The binder covers a largely helical face of the bacterial toxin RelG, where a nonpolar patch is bordered by charged side chains and an adjoining strand. It is a 93-residue minibinder, and in the starting design it meets this surface through helices 5 and 6 and a nearby loop.

Target sequence: MDNYELRWKRSALKELRRLPPAAVLKLVELAESLTANPYPNGCRKLSGTEHTYRLRAGDYRLVYQVINGRLIIEVVKVGHRKEVYR

Starting binder sequence: MSDYEKLIKFAKNPDLLKDPKNMKEAIKIVKKLLSGKGVKKFLKFLKELSGDPEAGELIENILNLIEKEAKKGNWKQVVKYLINFIKLIMLLQ

Folding the sequences together gives this model.
């Protein structure tokens, strides 16, 4: 049973459109898995944040926030590892 | 309920696919839609569902990758990719 609702910032959806199709499929699959487990193996909390996390999909990154009081996972950024911090 | 409507139902309620009967039905539907006769029509449906002319190339490229996975016989994974992708397309509206 899924306990969280997955949402995407519009900027993250626009970033997703620029990625190779294979990366899109993997990142979307990874994002969907968060609704059942917001803290999967391999997630990292971003330093200096309370609720922002990162997951890897090969050379690509998925950055998301967990909004616990509302049971929401919001994807805020996706991209190649070199571009996620820029 | 049409095949397209059933897929949208699964995309809105993905937990339904945890039931093996529903997964078998989804595989049947996807096999039919990805047949050579159905795939162009299905692509057109997905483009119209998106409502975004800029998304058309991505939709076509993603569907091509899903077809490649189907040729390997990985039908459960094909259904998962397609359902996740339909859910994403509905968010583009």
């Amino acid at each position: 049973m899924d306990n969280y609702e997955l949402r995407w910032k519009r900027s993250a959806l626009k970033e997703l459109r620029r990625l190779p199709p294979a990366a899109v499929l993997k990142l979307v699959e990874l994002a969907e898995s968060l609704t059942a487990n917001p803290y999967p193996n391999g997630c990292r909390k971003l330093s200096g944040t309370e609720h922002t996390y990162r997951l890897r999909a090969g050379d690509y990154r998925l950055v998301y926030q967990v909004i616990n009081g509302r049971l929401i996972i919001e994807v805020v950024k996706v991209g190649h590892r070199k571009e996620v911090y820029r | 309920m049409s095949d397209y409507e059933k897929l949208i139902k699964f995309a809105k309620n993905p937990d339904l696919l945890k039931d093996p009967k529903n997964m078998k039905e989804a595989i049947k539907i996807v096999k039919k839609l990805l047949s050579g006769k159905g795939v162009k029509k299905f692509l057109k449906f997905l483009k119209e569902l998106s409502g975004d002319p800029e998304a058309g190339e991505l939709i076509e490229n993603i569907l091509n990758l899903i077809e490649k996975e189907a040729k390997k016989g990985n039908w459960k994974q094909v259904v998962k990719y397609l359902i996740n992708f339909i859910k994403l397309i509905m968010l583009l509206q």

All structures and binding effects described here come from computation, with no experimental measurement. Each round makes one substitution in the current lead, the best design so far, and only a substitution that improves predicted binding is carried forward.

## Round 1: L65→S

Binder L65, in helix 5, rests against target P21, A22 and L25. The predicted binding call for L65→S is essentially no change, so leucine stays.

Serine retains only the contact with P21. Other contacts shift, and binder I66 now reaches target L25, which may offset the lost packing.

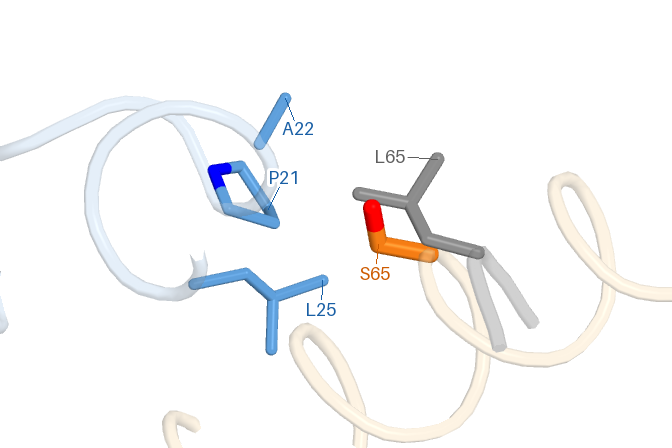
L65→S beside target P21, A22 and L25, with the old side chain in gray, the new one in orange and target residues in blue. Here and below, any dashes link polar atoms that lie close in one sampled model; only those that persist from model to model count as bonds in the text.

## Round 2: N84→K

Binder N84, in helix 6, lies against target E32. In the model, N84→K pushes binding downward.

The variant has no reliable predicted placement on the target, so its contacts cannot explain the loss. Putting a positive charge near a glutamate does not guarantee a useful salt bridge.

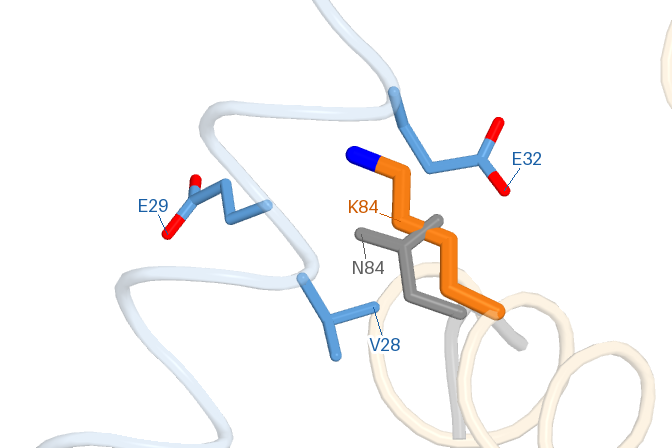
N84→K with target V28, E29 and E32.

## Round 3: K87→A

Binder K87, in helix 6, lies along target E32 and forms a salt bridge with it. Following K87→A, the binder is expected to hold the target less tightly.

No dependable bound arrangement emerges. Alanine has neither the charge nor the reach of lysine, so loss of the salt bridge is a likely cause.

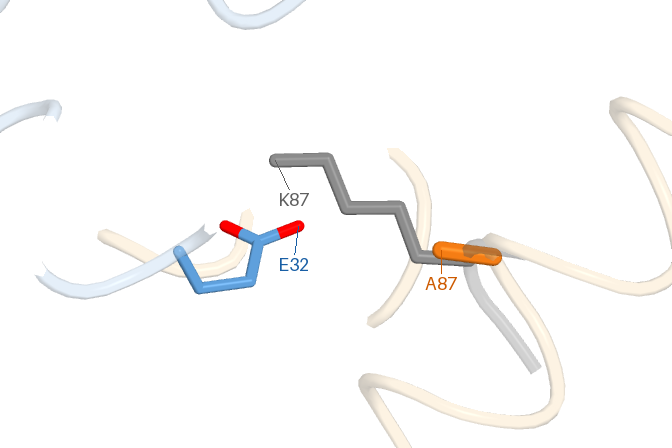
K87→A with target E32.

## Round 4: K87→I

Isoleucine now replaces the same binder lysine, the charged partner of target E32. With the current lead as the point of comparison, the computed binding outcome for K87→I is a loss.

The geometry of the complex is again uncertain. Together with the alanine result, this suggests that nonpolar bulk cannot stand in for a positive charge here.

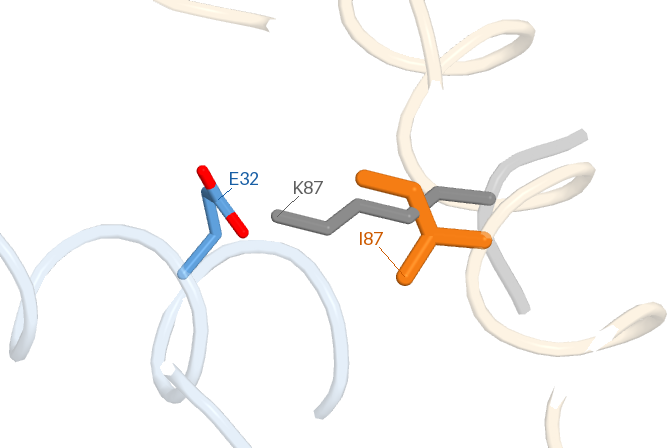
K87→I with target E32.

## Round 5: D52→W

Binder D52 sits in a loop and forms a salt bridge with target R17. Benchmarked against the current lead, the D52→W variant ranks lower for predicted binding.

The model cannot place this variant with confidence. Tryptophan removes the negative charge facing the arginine, which probably matters, and its large ring may also be hard to accommodate.

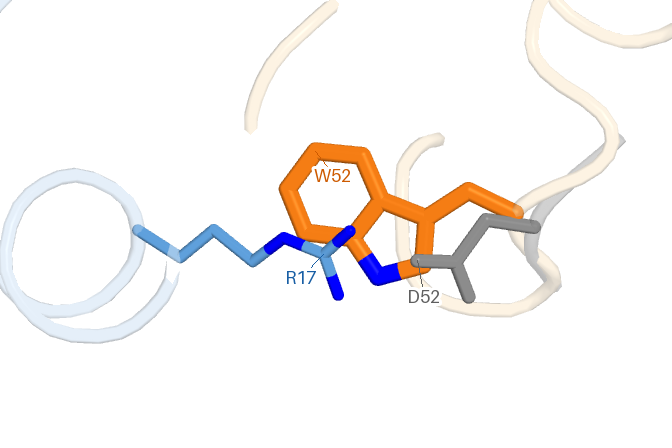
D52→W with target R17, the variant overlaid on the pose of the earlier design.

## Round 6: Q77→K

Binder Q77, in helix 6, makes a hydrogen bond to target E29. The modelled verdict on Q77→K is roughly unchanged binding, and glutamine stays.

Lysine makes no lasting contact with the target, despite the nearby acid. The original hydrogen bond appears to contribute little, as is common where water competes for polar groups.

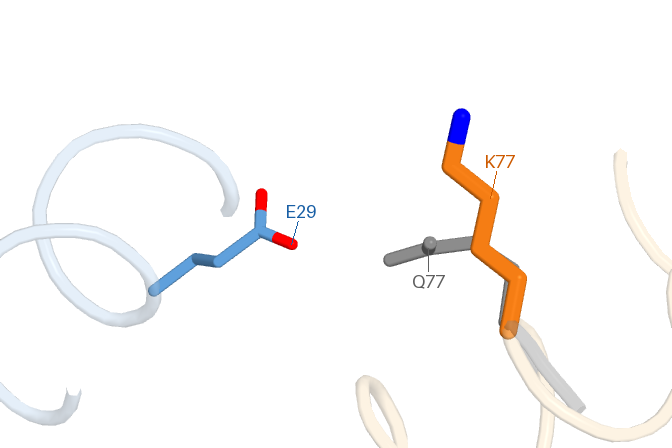
Q77→K with target E29.

## Round 7: D15→E

Binder D15, in helix 2, has no persistent contact with the target. The computed binding call for D15→E is no appreciable change, so aspartate is retained.

Glutamate also finds no steady partner, although binder N84 picks up a contact with target V28. A neutral result is consistent with conserving the charge at a position outside the main interface.

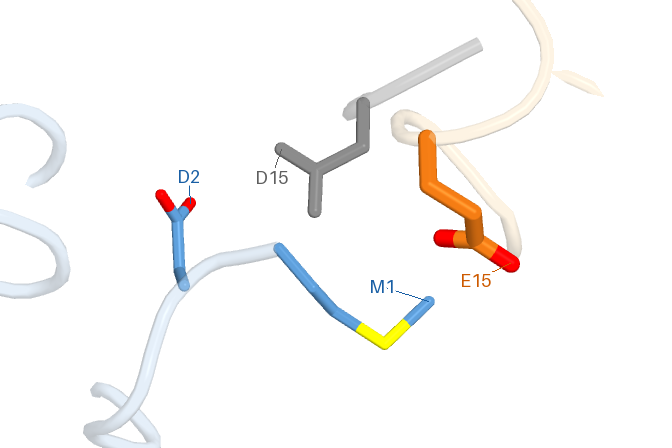
D15→E with target M1 and D2.

## Round 8: L91→Q

Binder L91, near the end of helix 6, leans on target W8. L91→Q pushes predicted binding upward, and the variant becomes the current lead.

Glutamine forms a hydrogen bond to the backbone of W8, while binder L88 gains contacts with target W8 and L13. Exposed backbone groups on a strand are good partners for a side-chain amide, so the gain plausibly reflects this bond together with the added packing nearby.

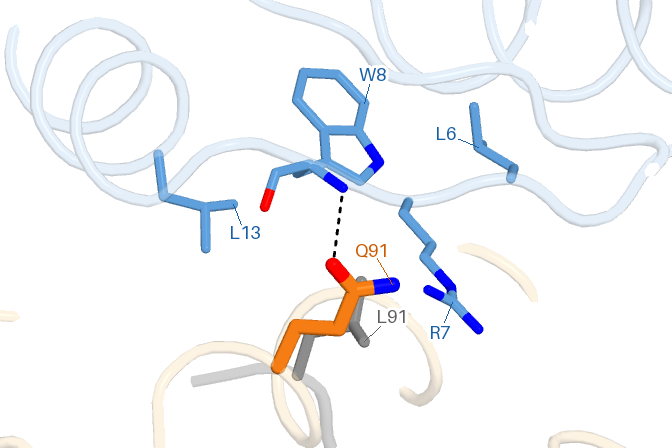
L91→Q with target L6, R7, W8 and L13.

## Round 9: K87→N

In the new lead, binder K87 still pairs with target E32. Following K87→N, the binder is predicted to bind less tightly.

Its position on the target is unresolved. Asparagine is polar but short and uncharged, which suggests that the ability to form hydrogen bonds is not enough to replace the salt bridge.

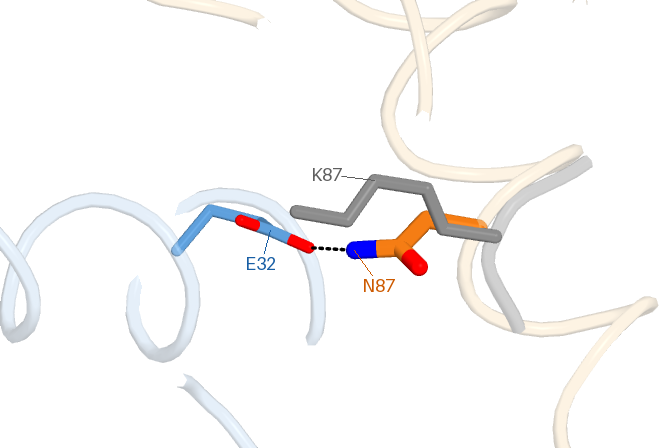
K87→N with target E32.

## Round 10: N84→E

Binder N84, which sits against target E32, is replaced this time by an acid. Relative to the current lead, the modelled binding outcome for N84→E is a loss.

Glutamate still touches E32, bringing like charges together. Repulsion may contribute, but lysine also lowers predicted binding, so the broader inference is that this position suits a compact, neutral side chain.

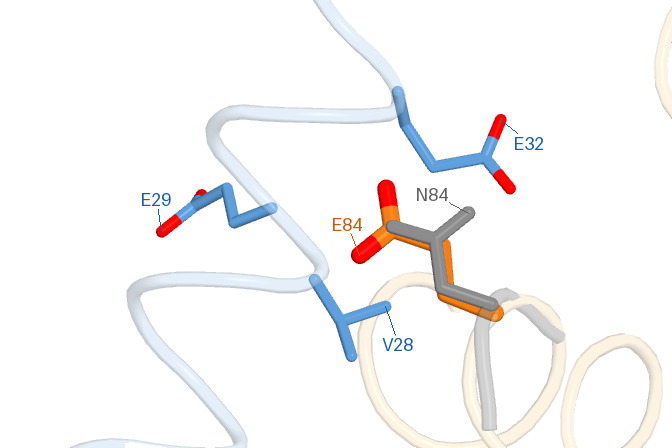
N84→E with target V28, E29 and E32.

## Round 11: I62→F

Binder I62, in helix 5, nestles among target P21, V24 and L25. Set against the current lead, the I62→F variant ranks lower for computed binding.

There is no trustworthy model of the bound variant. Both side chains are hydrophobic, so shape is the likelier problem: a rigid aromatic ring may not fit the space that isoleucine fills.

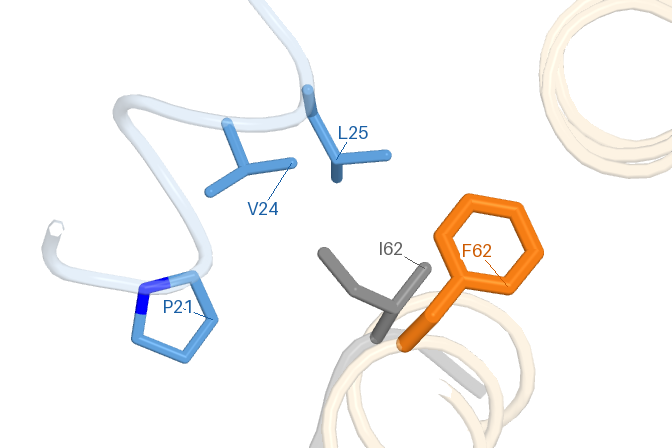
I62→F with target P21, V24 and L25.

## Round 12: K87→R

Arginine replaces binder K87, which both touches target E32 and pairs with its charge. The predicted verdict on K87→R is greatly improved binding. The variant becomes the current lead, carrying R87 and Q91.

Arginine preserves the packing and the salt bridge, and binder D15 gains a hydrogen bond to target N3. The longer side chain and broad guanidinium group may engage E32 with better geometry. A need for positive charge would also account for the losses with alanine, isoleucine and asparagine.

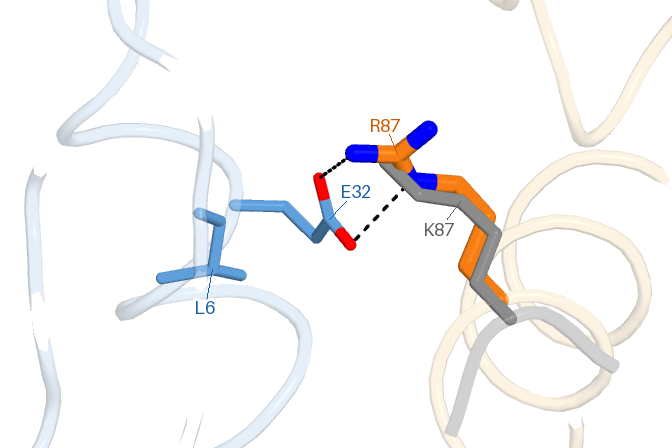
K87→R with target L6 and E32.

## Round 13: L88→I

Binder L88, in helix 6, fits against target W8, L13 and L16. The modelled binding call for L88→I is a large loss.

Isoleucine keeps these partners and adds target V28, so the contacts alone do not explain the drop. Its branch next to the backbone may distort the packing or suit the helix less well.

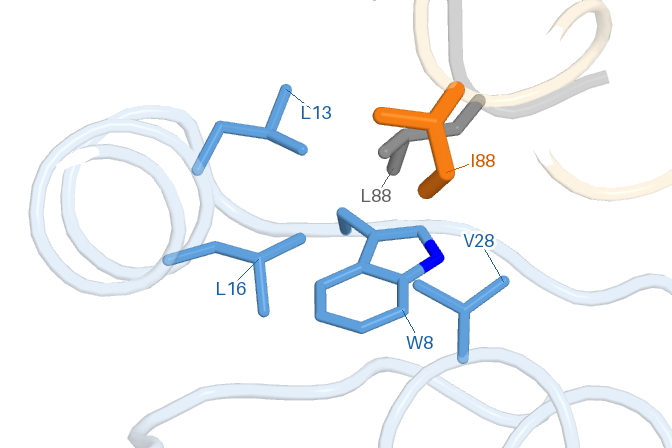
L88→I with target W8, L13, L16 and V28.

## Round 14: L88→T

A smaller, polar residue replaces binder L88 at its contact with target W8, L13 and L16. L88→T pushes computed binding downward.

Threonine touches target W8 and V28 but leaves L13 and L16. The bond from binder D15 to target N3 disappears, while binder L58, Q91 and the backbone of L92 gain contacts with target L16, W8 and R10, respectively. Threonine branches next to the backbone as isoleucine does, so both results suggest a preference for the shape of leucine.

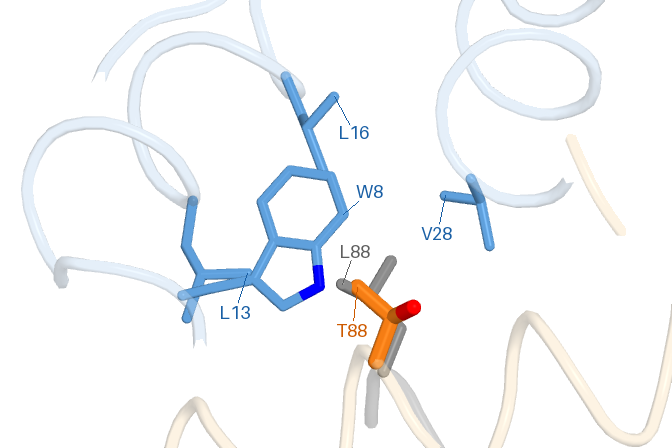
L88→T with target W8, L13, L16 and V28.

## Round 15: N61→L

Binder N61, in helix 5, abuts target P21. Following N61→L, the binder is expected to grip the target less tightly.

Leucine touches the same proline, and the contacts offer no clear reason for the loss. A polar side chain may simply be better suited to this edge of the nonpolar patch.

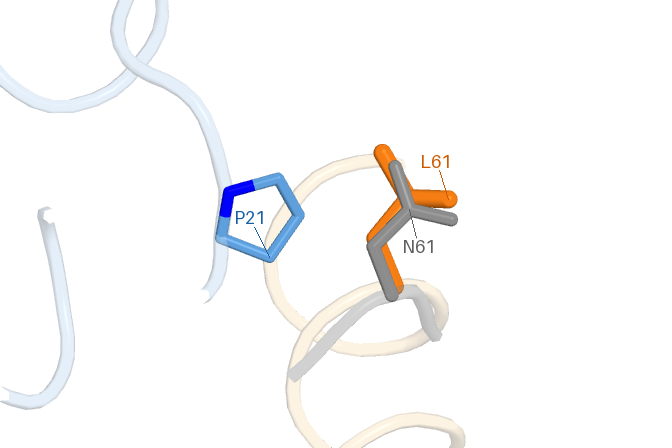
N61→L with target P21.

## Round 16: Y81→K

Binder Y81, in helix 6, rests on target L25. Compared with the current lead, the predicted binding outcome for Y81→K is a loss.

Lysine gives up L25 and only grazes target E29, although binder Q91 gains packing against target W8. The likely cost is reduced nonpolar cover for L25, with no salt bridge in return.

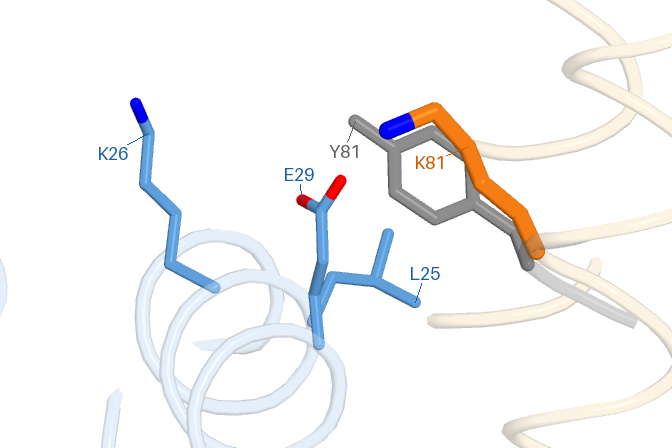
Y81→K with target L25, K26 and E29.

## Round 17: D52→L

Leucine replaces binder D52, the loop residue that pairs with target R17. Benchmarked against the current lead, the D52→L variant ranks lower for modelled binding.

Leucine makes only marginal contact with R17, and a salt bridge from binder E54 to that arginine also disappears. As with tryptophan, the result suggests that this loop needs an acid opposite R17.

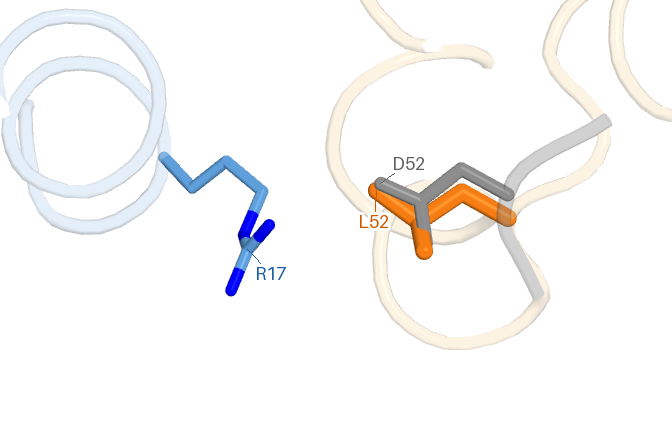
D52→L with target R17.

## Round 18: L92→M

Binder L92, at the end of helix 6, sits against target L13. The computed verdict on L92→M is improved binding, and M92 joins R87 and Q91 in the current lead.

Methionine itself only brushes L13, but neighbouring binder Q91 gains packing against target W8. The benefit may be indirect, with a more flexible side chain letting the helix end settle against the strand, though the contacts do not establish this.

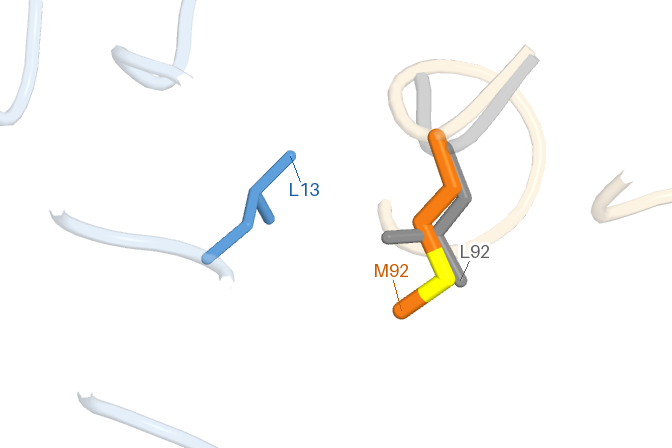
L92→M with target L13.

## Round 19: Y81→L

In the current lead, binder Y81 has only glancing contact with target L25 and E29. The predicted binding call for Y81→L is essentially no change, so tyrosine stays.

Leucine keeps a light contact with L25. Given the loss with lysine, some nonpolar surface seems useful here, while the aromatic ring and hydroxyl appear dispensable.

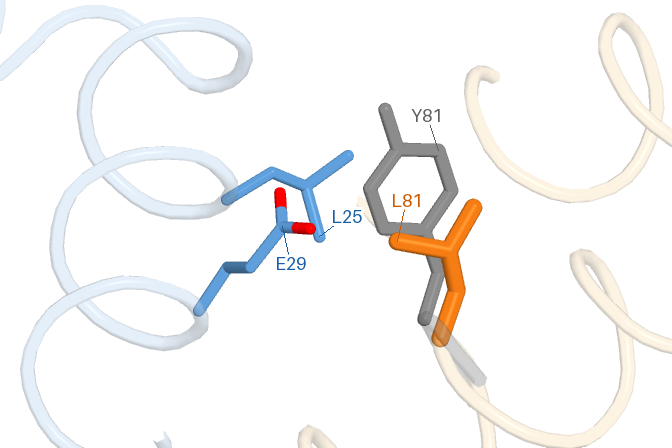
Y81→L with target L25 and E29.

## The final design and what the target favors

The best design overall is the lead from round 18, which carries K87→R, L91→Q and L92→M. It ranks far above the starting design for predicted binding, and its interface is modelled with confidence.

Final binder sequence: MSDYEKLIKFAKNPDLLKDPKNMKEAIKIVKKLLSGKGVKKFLKFLKELSGDPEAGELIENILNLIEKEAKKGNWKQVVKYLINFIRLIMQMQ

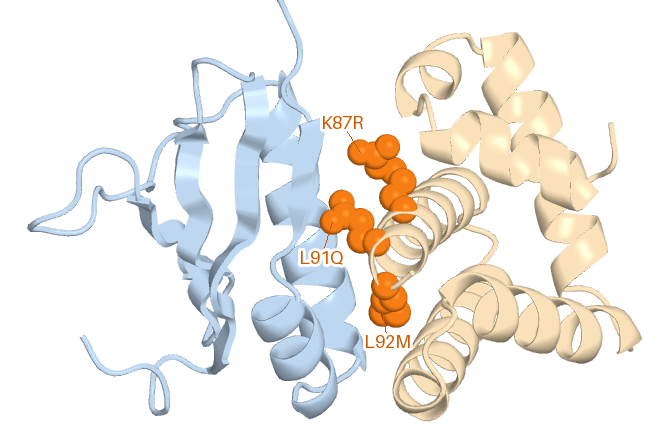
The whole final complex, with the target in pale blue, the binder in pale orange and the side chains that differ from the start as orange spheres.

The predictions favor a closely fitted nonpolar centre. Binder L88 meets target W8, L13, L16 and V28, while binder L58, I62 and L65 cover the helical surface from target R17 to L25. Shape appears to matter as well as hydrophobicity, with leucine preferred at binder position 88 and isoleucine over phenylalanine at 62.

Around this centre, they favor complementary charges and polar groups: arginine at binder position 87 opposite target E32, and acidic D52, accompanied by E54, opposite target R17. Glutamine suits binder position 91, where in the final model it bonds to the backbone of target L6 and W8, and methionine is preferred beside it at 92. Asparagine outranks the alternatives tried at binder positions 61 and 84, whereas positions 15, 65, 77 and 81 each tolerate a substitution.

In the binder, the predictions argue against removing the charge at 52 or 87, placing a long charged side chain at 84 or lysine at 81, and using a side chain that branches next to the backbone at 88.